Student: The target is a DUF2188 domain-containing protein from a Hyphomicrobiales bacterium.

Target sequence: MGPSTYRVQFIDDKGEFAFTEPSDRENAIVEACSLRLRFMVQAIVDDVTGDVVMSAEEIRAEAQRRESSSRSLTN

Starting antibody Fv: VH: QVQLVQSGAEVKKPGASVKVSCKASGYTFTDYPMHWVRQAPGQRPEWMGWIRTDTGFAKYSQKFQDRVNLTRDTSASTVFMELINLRFEDTAIYYCIRSNGSFPWGQGTLVTVSS VL: EIVLTQSPLSLPVTLGQPASISCRSSQDFPSSESDMAFNWFQQRPGQSPRRLIYKADTRSSGVPDRFSGSGSGTDFTLRISRVEAEDIGVYYCMQLLLNQLTFGQGTRLEIK

The two are predicted to dock like this:
């Protein structure tokens, strides 16, 4: 059995359900933070079960933490 | 041209089960999940669940998870919705809906539960 | 859970006059992003529903320009600028969330 993989679930610019390719958790978070700039990111989900592992609200909070950390480093 | 053709109307007694088919054409069957929705008289359409047609993995609304089973036959491009232990309140029109691409609907299948 | 509430549920209209249908979302997901998931469907008598509007305000291909959508956040409106006989039917708002389809009650449009 391989390692757990995850997908970002979002609504794309055609107003349709969309998913990223399966990846590890950190990669999925990075993708979600990037996608939320253009699309309606709804969750990070388990690739196999579709269970939510990070909600839209949790993704928003994480994106804010990463932005704040980046801004601190440039000071 | 996308088409979803459902099996015909059913009359069932309480406690029985029903299996409604939905045959897809006009696209690659395994590219899109299929949703199932029902509308009882005087009620809003109610989402029951969806199935990934590529894997057969299905997810259900909490209300239906103990009584509904979704399956598919990829060689026939067909999805099946089975609802068990029917009650009078299960009388409704049942629809399949393809995920995405304007969300095309089947024609609906009337299931009547009466004694 | 998200609930969509349509008004009115019955809408008699004179041919050539405008019609307006409202849909309010109970609010579990914030504001401007919900627009991307918001849709309107039309079901003519004896036909399967078809999508009219997606992303709150964008007409689907082949939909006449007398149909328009507007709104954001929790309040959305479908407008028909001049009702024609073929517009008779039931109209549903619908929102996409985590592979779920959430519908309003439907609005029956009829010519008086």
């Amino acid at each position: 059995m391989g390692p757990s993989t995850y997908r970002v679930q979002f609504i794309d610019d055609k107003g349709e359900f969309a998913f990223t390719e399966p990846s590890d958790r950190e990669n999925a978070i990075v993708e979600a933070c990037s996608l939320r700039l253009r699309f309606m990111v709804q969750a990070i989900v388990d690739d196999v079960t579709g269970d939510v592992v990070m909600s839209a609200e949790e993704i928003r909070a994480e994106a804010q933490r990463r932005e704040s950390s980046s801004r601190s480093l440039t000071n | 041209q996308v088409q979803l053709v459902q099996s015909g109307a059913e009359v069932k007694k309480p406690g029985a089960s029903v299996k409604v088919s939905c045959k897809a054409s006009g696209y690659t069957f395994t590219d899109y999940p299929m949703h199932w929705v029902r509308q009882a008289p005087g009620q809003r359409p109610e989402w029951m669940g969806w199935i990934r047609t590529d894997t057969g993995f299905a997810k259900y609304s909490q209300k239906f998870q103990d009584r509904v089973n979704l399956t598919r036959d990829t060689s026939a491009s067909t999805v099946f919705m089975e609802l068990i232990n029917l009650r009078f309140e299960d009388t409704a029109i049942y629809y399949c809906i393809r995920s995405n691409g304007s969300f095309p609907w089947g024609q609906g299948t009337l299931v009547t539960v009466s004694s | 859970e998200i609930v969509l509430t349509q008004s009115p549920l019955s809408l008699p209209v004179t041919l050539g006059q405008p019609a307006s249908i409202s849909c309010r979302s109970s609010q579990d997901f914030p504001s401007s992003e919900s627009d991307m998931a918001f849709n309107w469907f039309q079901q003519r008598p004896g036909q399967s529903p078809r999508r009219l509007i997606y992303k709150a305000d964008t007409r689907s291909s082949g939909v006449p320009d007398r149909f328009s959508g507007s709104g954001s956040g929790t309040d959305f409106t479908l407008r028909i600028s001049r009702v024609e006989a073929e517009d008779i039917g039931v109209y549903y708002c619908m929102q996409l969330l985590l592979n779920q389809l959430t519908f309003g009650q439907g609005t029956r449009l009829e010519i008086k």

Tutor: Every structure here, and every gain, loss or tie in binding, is computed rather than measured.

Student: Numbering sequentially along the heavy (HC) and light (LC) chains, the first candidate is LC F38->L, at a CDR-L1 position with no steady target contact. Is it predicted to be stickier?

Tutor: No, far less sticky, with no reliable bound pose. Target contacts don't explain this; the ring may support the loop from within.

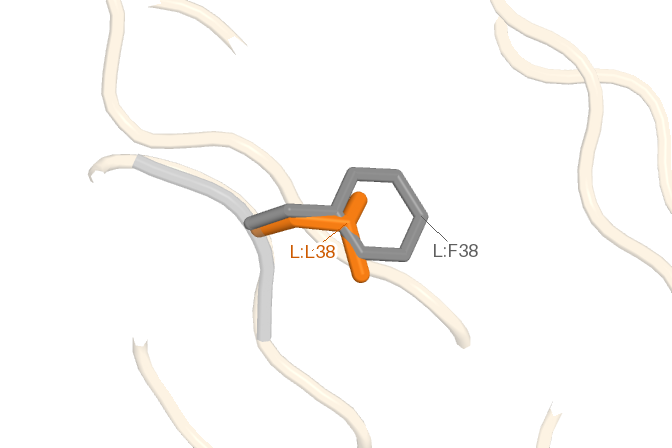
LC F38->L, with no target residue near enough to draw; close-ups show old side chains gray, new ones orange and target residues blue. Only one of the repeated predictions is pictured each time, with dashes for its possible hydrogen bonds; only those that persist from model to model count as bonds in the text.

Student: LC L96, in CDR-L3, packs against target I11 and F17, and its backbone hydrogen-bonds to Q42. Is predicted binding preserved with LC L96->I?

Tutor: No, it's greatly reduced, and the pose becomes uncertain. Isoleucine is equally greasy but branches nearer the backbone, so shape probably matters here.

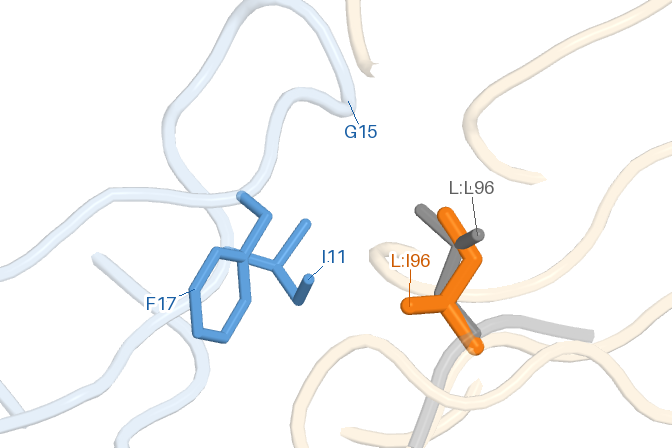
LC L96->I beside target I11, G15 and F17.

Student: Next is HC N100->G/F103->Y with LC L96->A/N99->H. In CDR-H3, N100 touches target E16 and F17 and hydrogen-bonds to F17's backbone, while F103 rests against F17. LC L96 has the contacts just described, and LC N99 hydrogen-bonds to target Q9. True or false: this would outperform the current lead.

Tutor: False, it's predicted to underperform badly, with no dependable pose. Much of the packing around target F17 is probably disturbed, but no single replacement can be blamed.

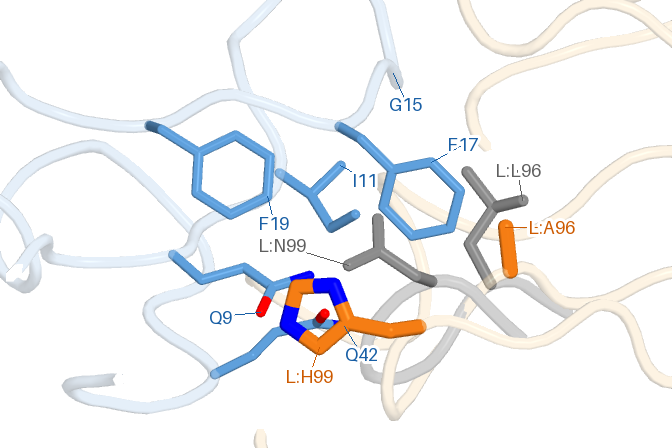
LC N99->H/L96->A overlaid on the earlier pose, near target Q9, I11, F17 and Q42.

Student: LC N99->K replaces only the partner of target Q9. Is it worth synthesizing for tighter binding?

Tutor: No, it's predicted to bind worse, and its placement is unclear. A flexible, charged side chain may be ill-suited to the neighboring target rings, F17 and F19.

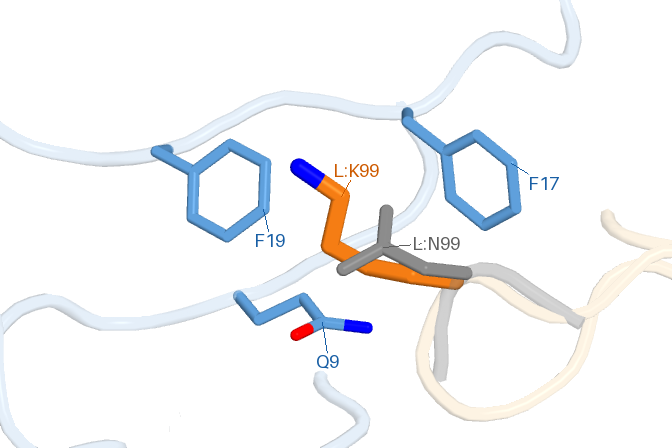
LC N99->K near target Q9, F17 and F19.

Student: LC L97 only grazes target F17 and Q42. Statement: LC L97->G would impair recognition. True?

Tutor: Not true; predicted recognition improves. The backbone of LC G97 hydrogen-bonds to target Q42, replacing the bonds from LC L96 and L98. LC L98 gains packing with target Q9 and A43, though LC F29 loses M40. Glycine probably lets the loop settle more comfortably. This becomes the current lead.

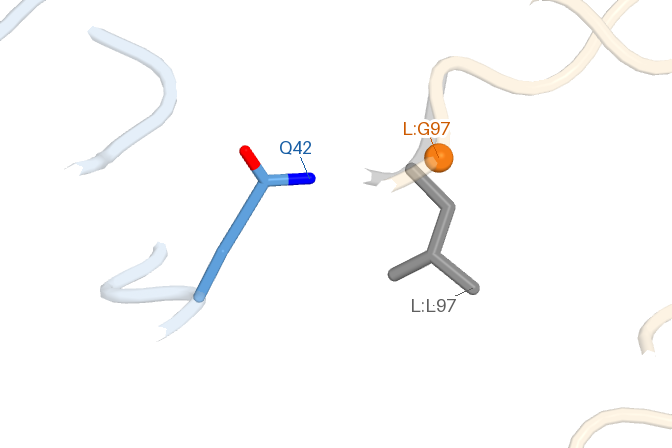
LC L97->G beside target Q42.

Student: LC M36, in CDR-L1, lies against target I11, F39 and M40. Does LC M36->V make the modelled binder stickier?

Tutor: No, less sticky. Valine keeps only I11, apparently too short to span this hydrophobic patch. A hydrogen bond from HC R52 to the backbone of target D47 appears but doesn't compensate.

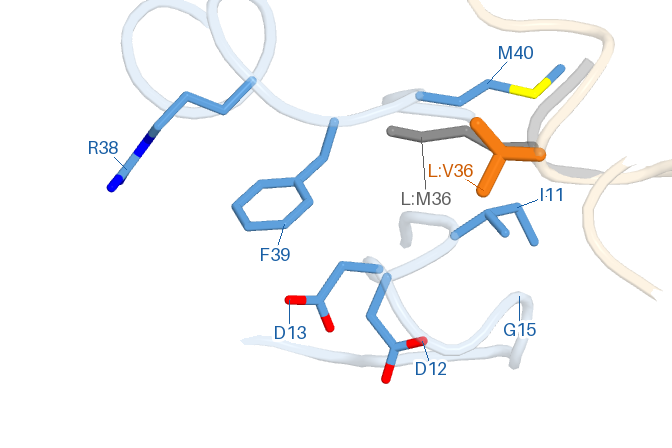
LC M36->V near target I11, F39 and M40.

Student: Now HC R52->K with LC E33->F/D35->I/M36->F. HC R52 sits near the like-charged target R7. LC E33 touches target F39 and M40, LC D35 has no steady contact, and LC M36 spans that patch. Is predicted binding preserved?

Tutor: Preserved and improved, so all four enter the current lead. LC F33 covers target L37 through M40, and LC F36 meets I11, D12, D13 and F39. HC K52 and LC I35 make no lasting contact. LC F29 regains target M40, while LC K55 loses G15. Broader aromatic packing and less charge repulsion could both help, but their shares can't be separated.

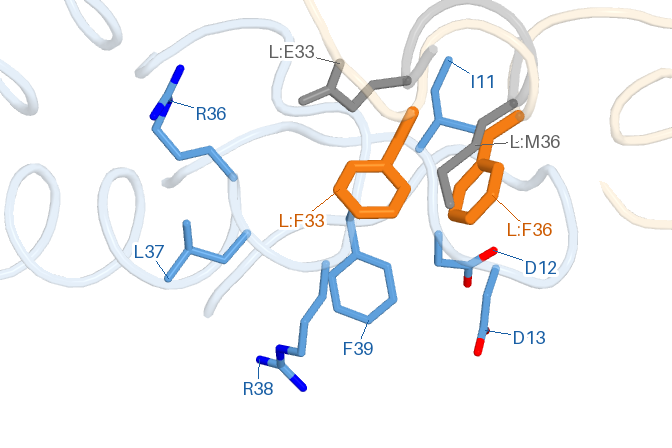
LC M36->F/E33->F near target I11, D12, D13, L37, R38 and F39.

Student: HC N100->T alters the residue that touches target E16 and hydrogen-bonds to F17's backbone. True or false: it would beat the current lead.

Tutor: False, it's expected to fall far behind, without a trustworthy pose. Threonine is polar too, but probably can't reproduce the reach and geometry of asparagine's amide.

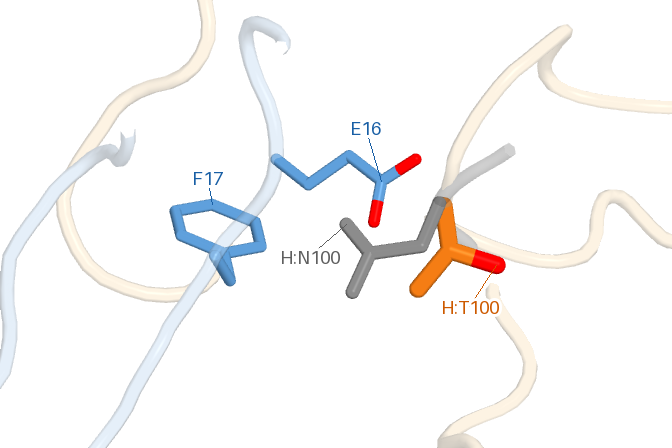
HC N100->T beside target E16 and F17.

Student: Consider HC K59->I/N100->F/G101->Q with LC N99->H. HC K59 forms a salt bridge with target D51, and touches and hydrogen-bonds to G50. HC N100 holds target F17's backbone, HC G101's backbone bonds to E16, and LC N99 bonds to Q9. Worth synthesizing?

Tutor: No, predicted binding is much worse, and no convincing pose emerges. Isoleucine can't form the salt bridge, nor phenylalanine the side-chain hydrogen bond, though the individual costs are unknown.

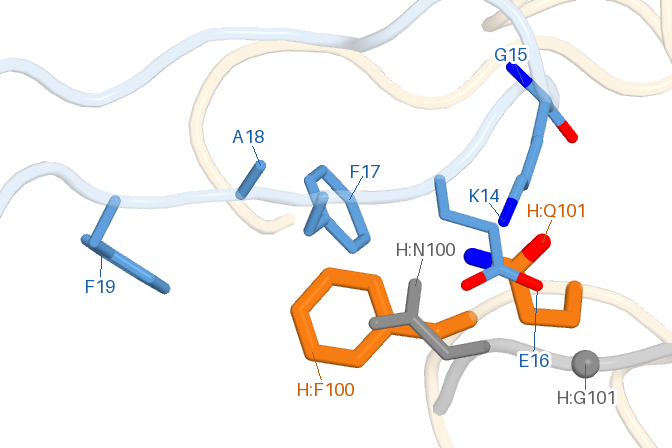
HC N100->F/G101->Q overlaid on the earlier pose, along target K14 through F19.

Student: LC Y54, a framework residue, leans on target K14. Statement: LC Y54->S would impair recognition. True?

Tutor: True, predicted recognition is severely impaired, and the pose is unresolved. The ring likely gives lysine's long side chain a surface that serine can't supply.

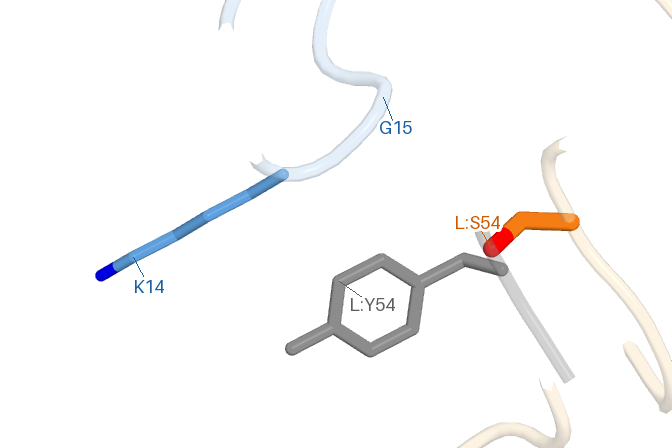
LC Y54->S near target K14 and G15.

Student: LC N99->Y returns to the residue bonded to target Q9. Is it predicted to be stickier?

Tutor: Yes, stickier, and it becomes the current lead. Tyrosine gives up Q9 but packs against target F19 and G50 and hydrogen-bonds to G50's backbone. HC H35 gains target F17 and LC S34 gains M40, while LC L98 loses packing with Q42 and A43. A ring with a polar tip seems to suit this spot in a way lysine doesn't.

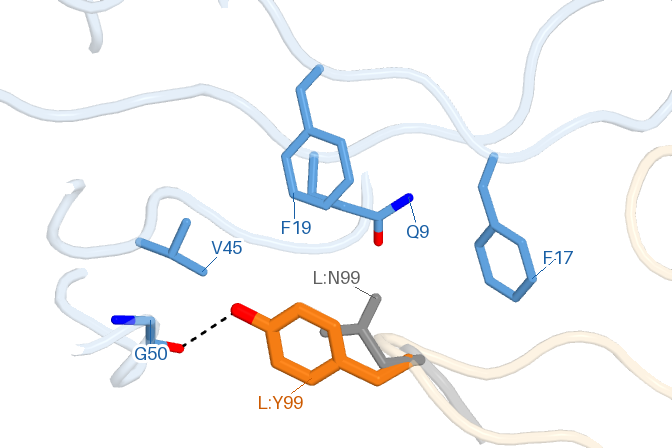
LC N99->Y among target Q9, F17, F19, V45 and G50.

Student: HC N100 still touches target E16 and F17 and bonds to the latter's backbone. Is predicted binding preserved with HC N100->Y?

Tutor: No, it's sharply reduced. Tyrosine lies along target F17, A18 and F19, but the hydrogen bond disappears. HC F103 loses target F17, LC A37 loses M40 and LC K55 loses K14. HC K52 bonds to target D47's backbone, but HC K52 and D54 now approach like charges, target R7 and D47 respectively. As with threonine, asparagine's precise fit seems hard to replace.

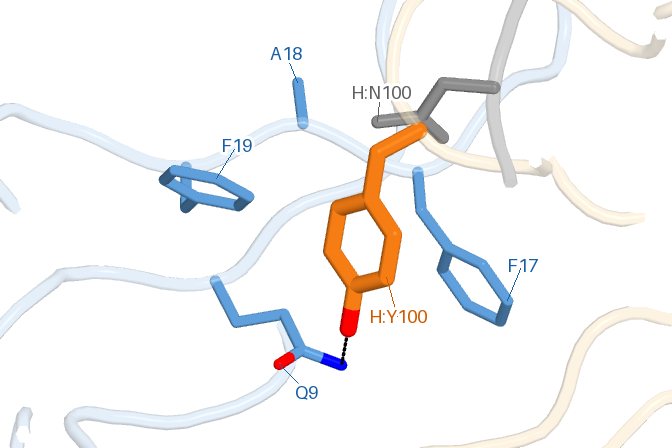
HC N100->Y near target F17, A18 and F19, with the old binder overlaid on the new pose.

Student: LC S31 just brushes target F39 and M40. True or false: LC S31->D would outperform the current lead.

Tutor: False, they're predicted to roughly tie, so serine stays. Aspartate skims the same residues plus V41, and HC K52 comes near target R7. The position is probably too peripheral to matter much.

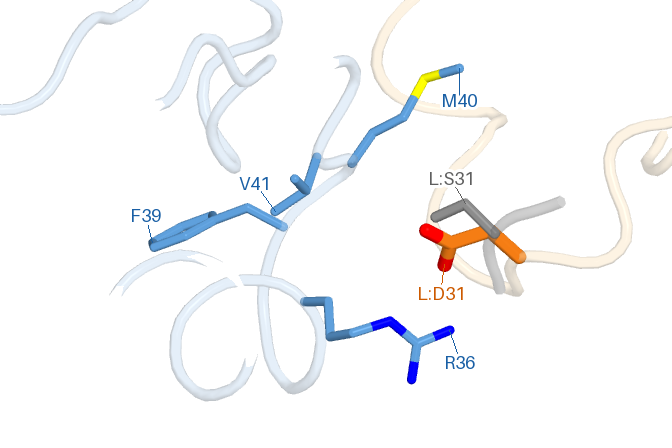
LC S31->D near target R36, F39, M40 and V41.

Student: LC F33 covers target L37 through M40. Is LC F33->N worth synthesizing?

Tutor: No, it's expected to bind worse. Asparagine hydrogen-bonds to the backbones of target R36 and F39 and still touches F39 and M40, but gives up L37 and R38. LC K55 also loses target K14. The ring's coverage appears more valuable than those bonds.

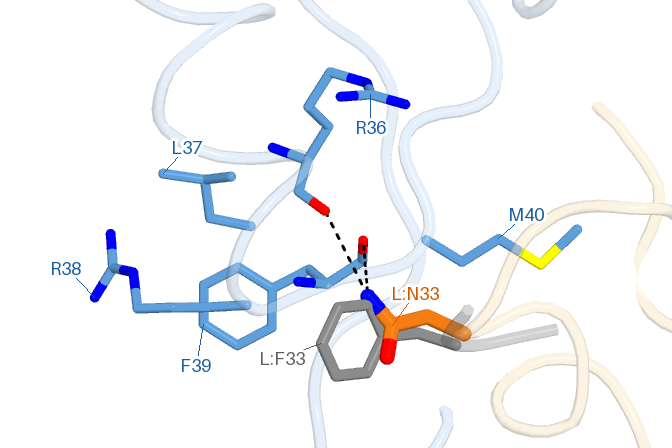
LC F33->N beside target R36 through M40.

Student: LC L96 still packs against target I11 and F17. Statement: LC L96->G would impair recognition. True?

Tutor: True, predicted recognition drops steeply, leaving no credible pose. Glycine presumably leaves a hydrophobic gap. Together with the isoleucine result, this suggests both leucine's bulk and its shape count.

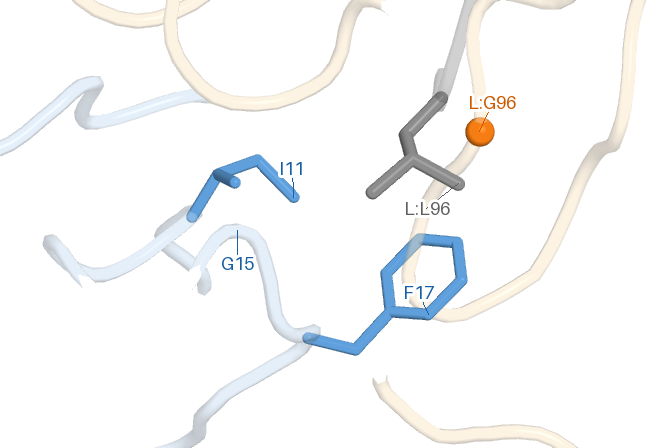
LC L96->G overlaid on the earlier pose, near target I11, G15 and F17.

Student: Which design comes out best?

Tutor: The one carrying HC R52->K and LC E33->F/D35->I/M36->F/L97->G/N99->Y. It's predicted to bind far better than the start, with a confidently modelled interface.

Its sequence: VH: QVQLVQSGAEVKKPGASVKVSCKASGYTFTDYPMHWVRQAPGQRPEWMGWIKTDTGFAKYSQKFQDRVNLTRDTSASTVFMELINLRFEDTAIYYCIRSNGSFPWGQGTLVTVSS VL: EIVLTQSPLSLPVTLGQPASISCRSSQDFPSSFSIFAFNWFQQRPGQSPRRLIYKADTRSSGVPDRFSGSGSGTDFTLRISRVEAEDIGVYYCMQLGLYQLTFGQGTRLEIK

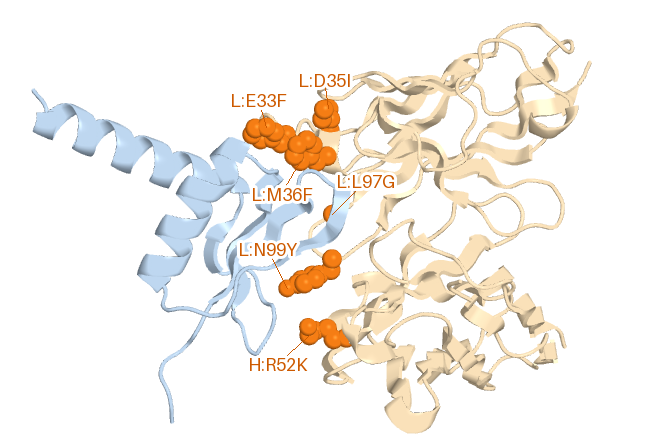
The final complex, target pale blue and binder pale orange, with side chains that differ from the start as orange spheres.

Student: So what does this target want from a binder?

Tutor: The predictions favor a close fit around target I11 and F17: leucine at LC 96 and asparagine at HC 100 for the backbone hydrogen bond, with HC H35, HC F103 and LC L101 also against F17. They favor glycine at LC 97 beside target Q42, and tyrosines at LC 99 for target F19 and G50 and at LC 54 for K14. Large hydrophobic side chains at LC 33 and 36 suit the surface around target F39. The lead also keeps HC K59's salt bridge to target D51, though its value isn't isolated.

They argue against shrinking LC 33, 36 or 54, putting lysine at LC 99, or replacing LC L96 or HC N100, even with similar residues. LC F38 is also best kept, despite making no steady target contact.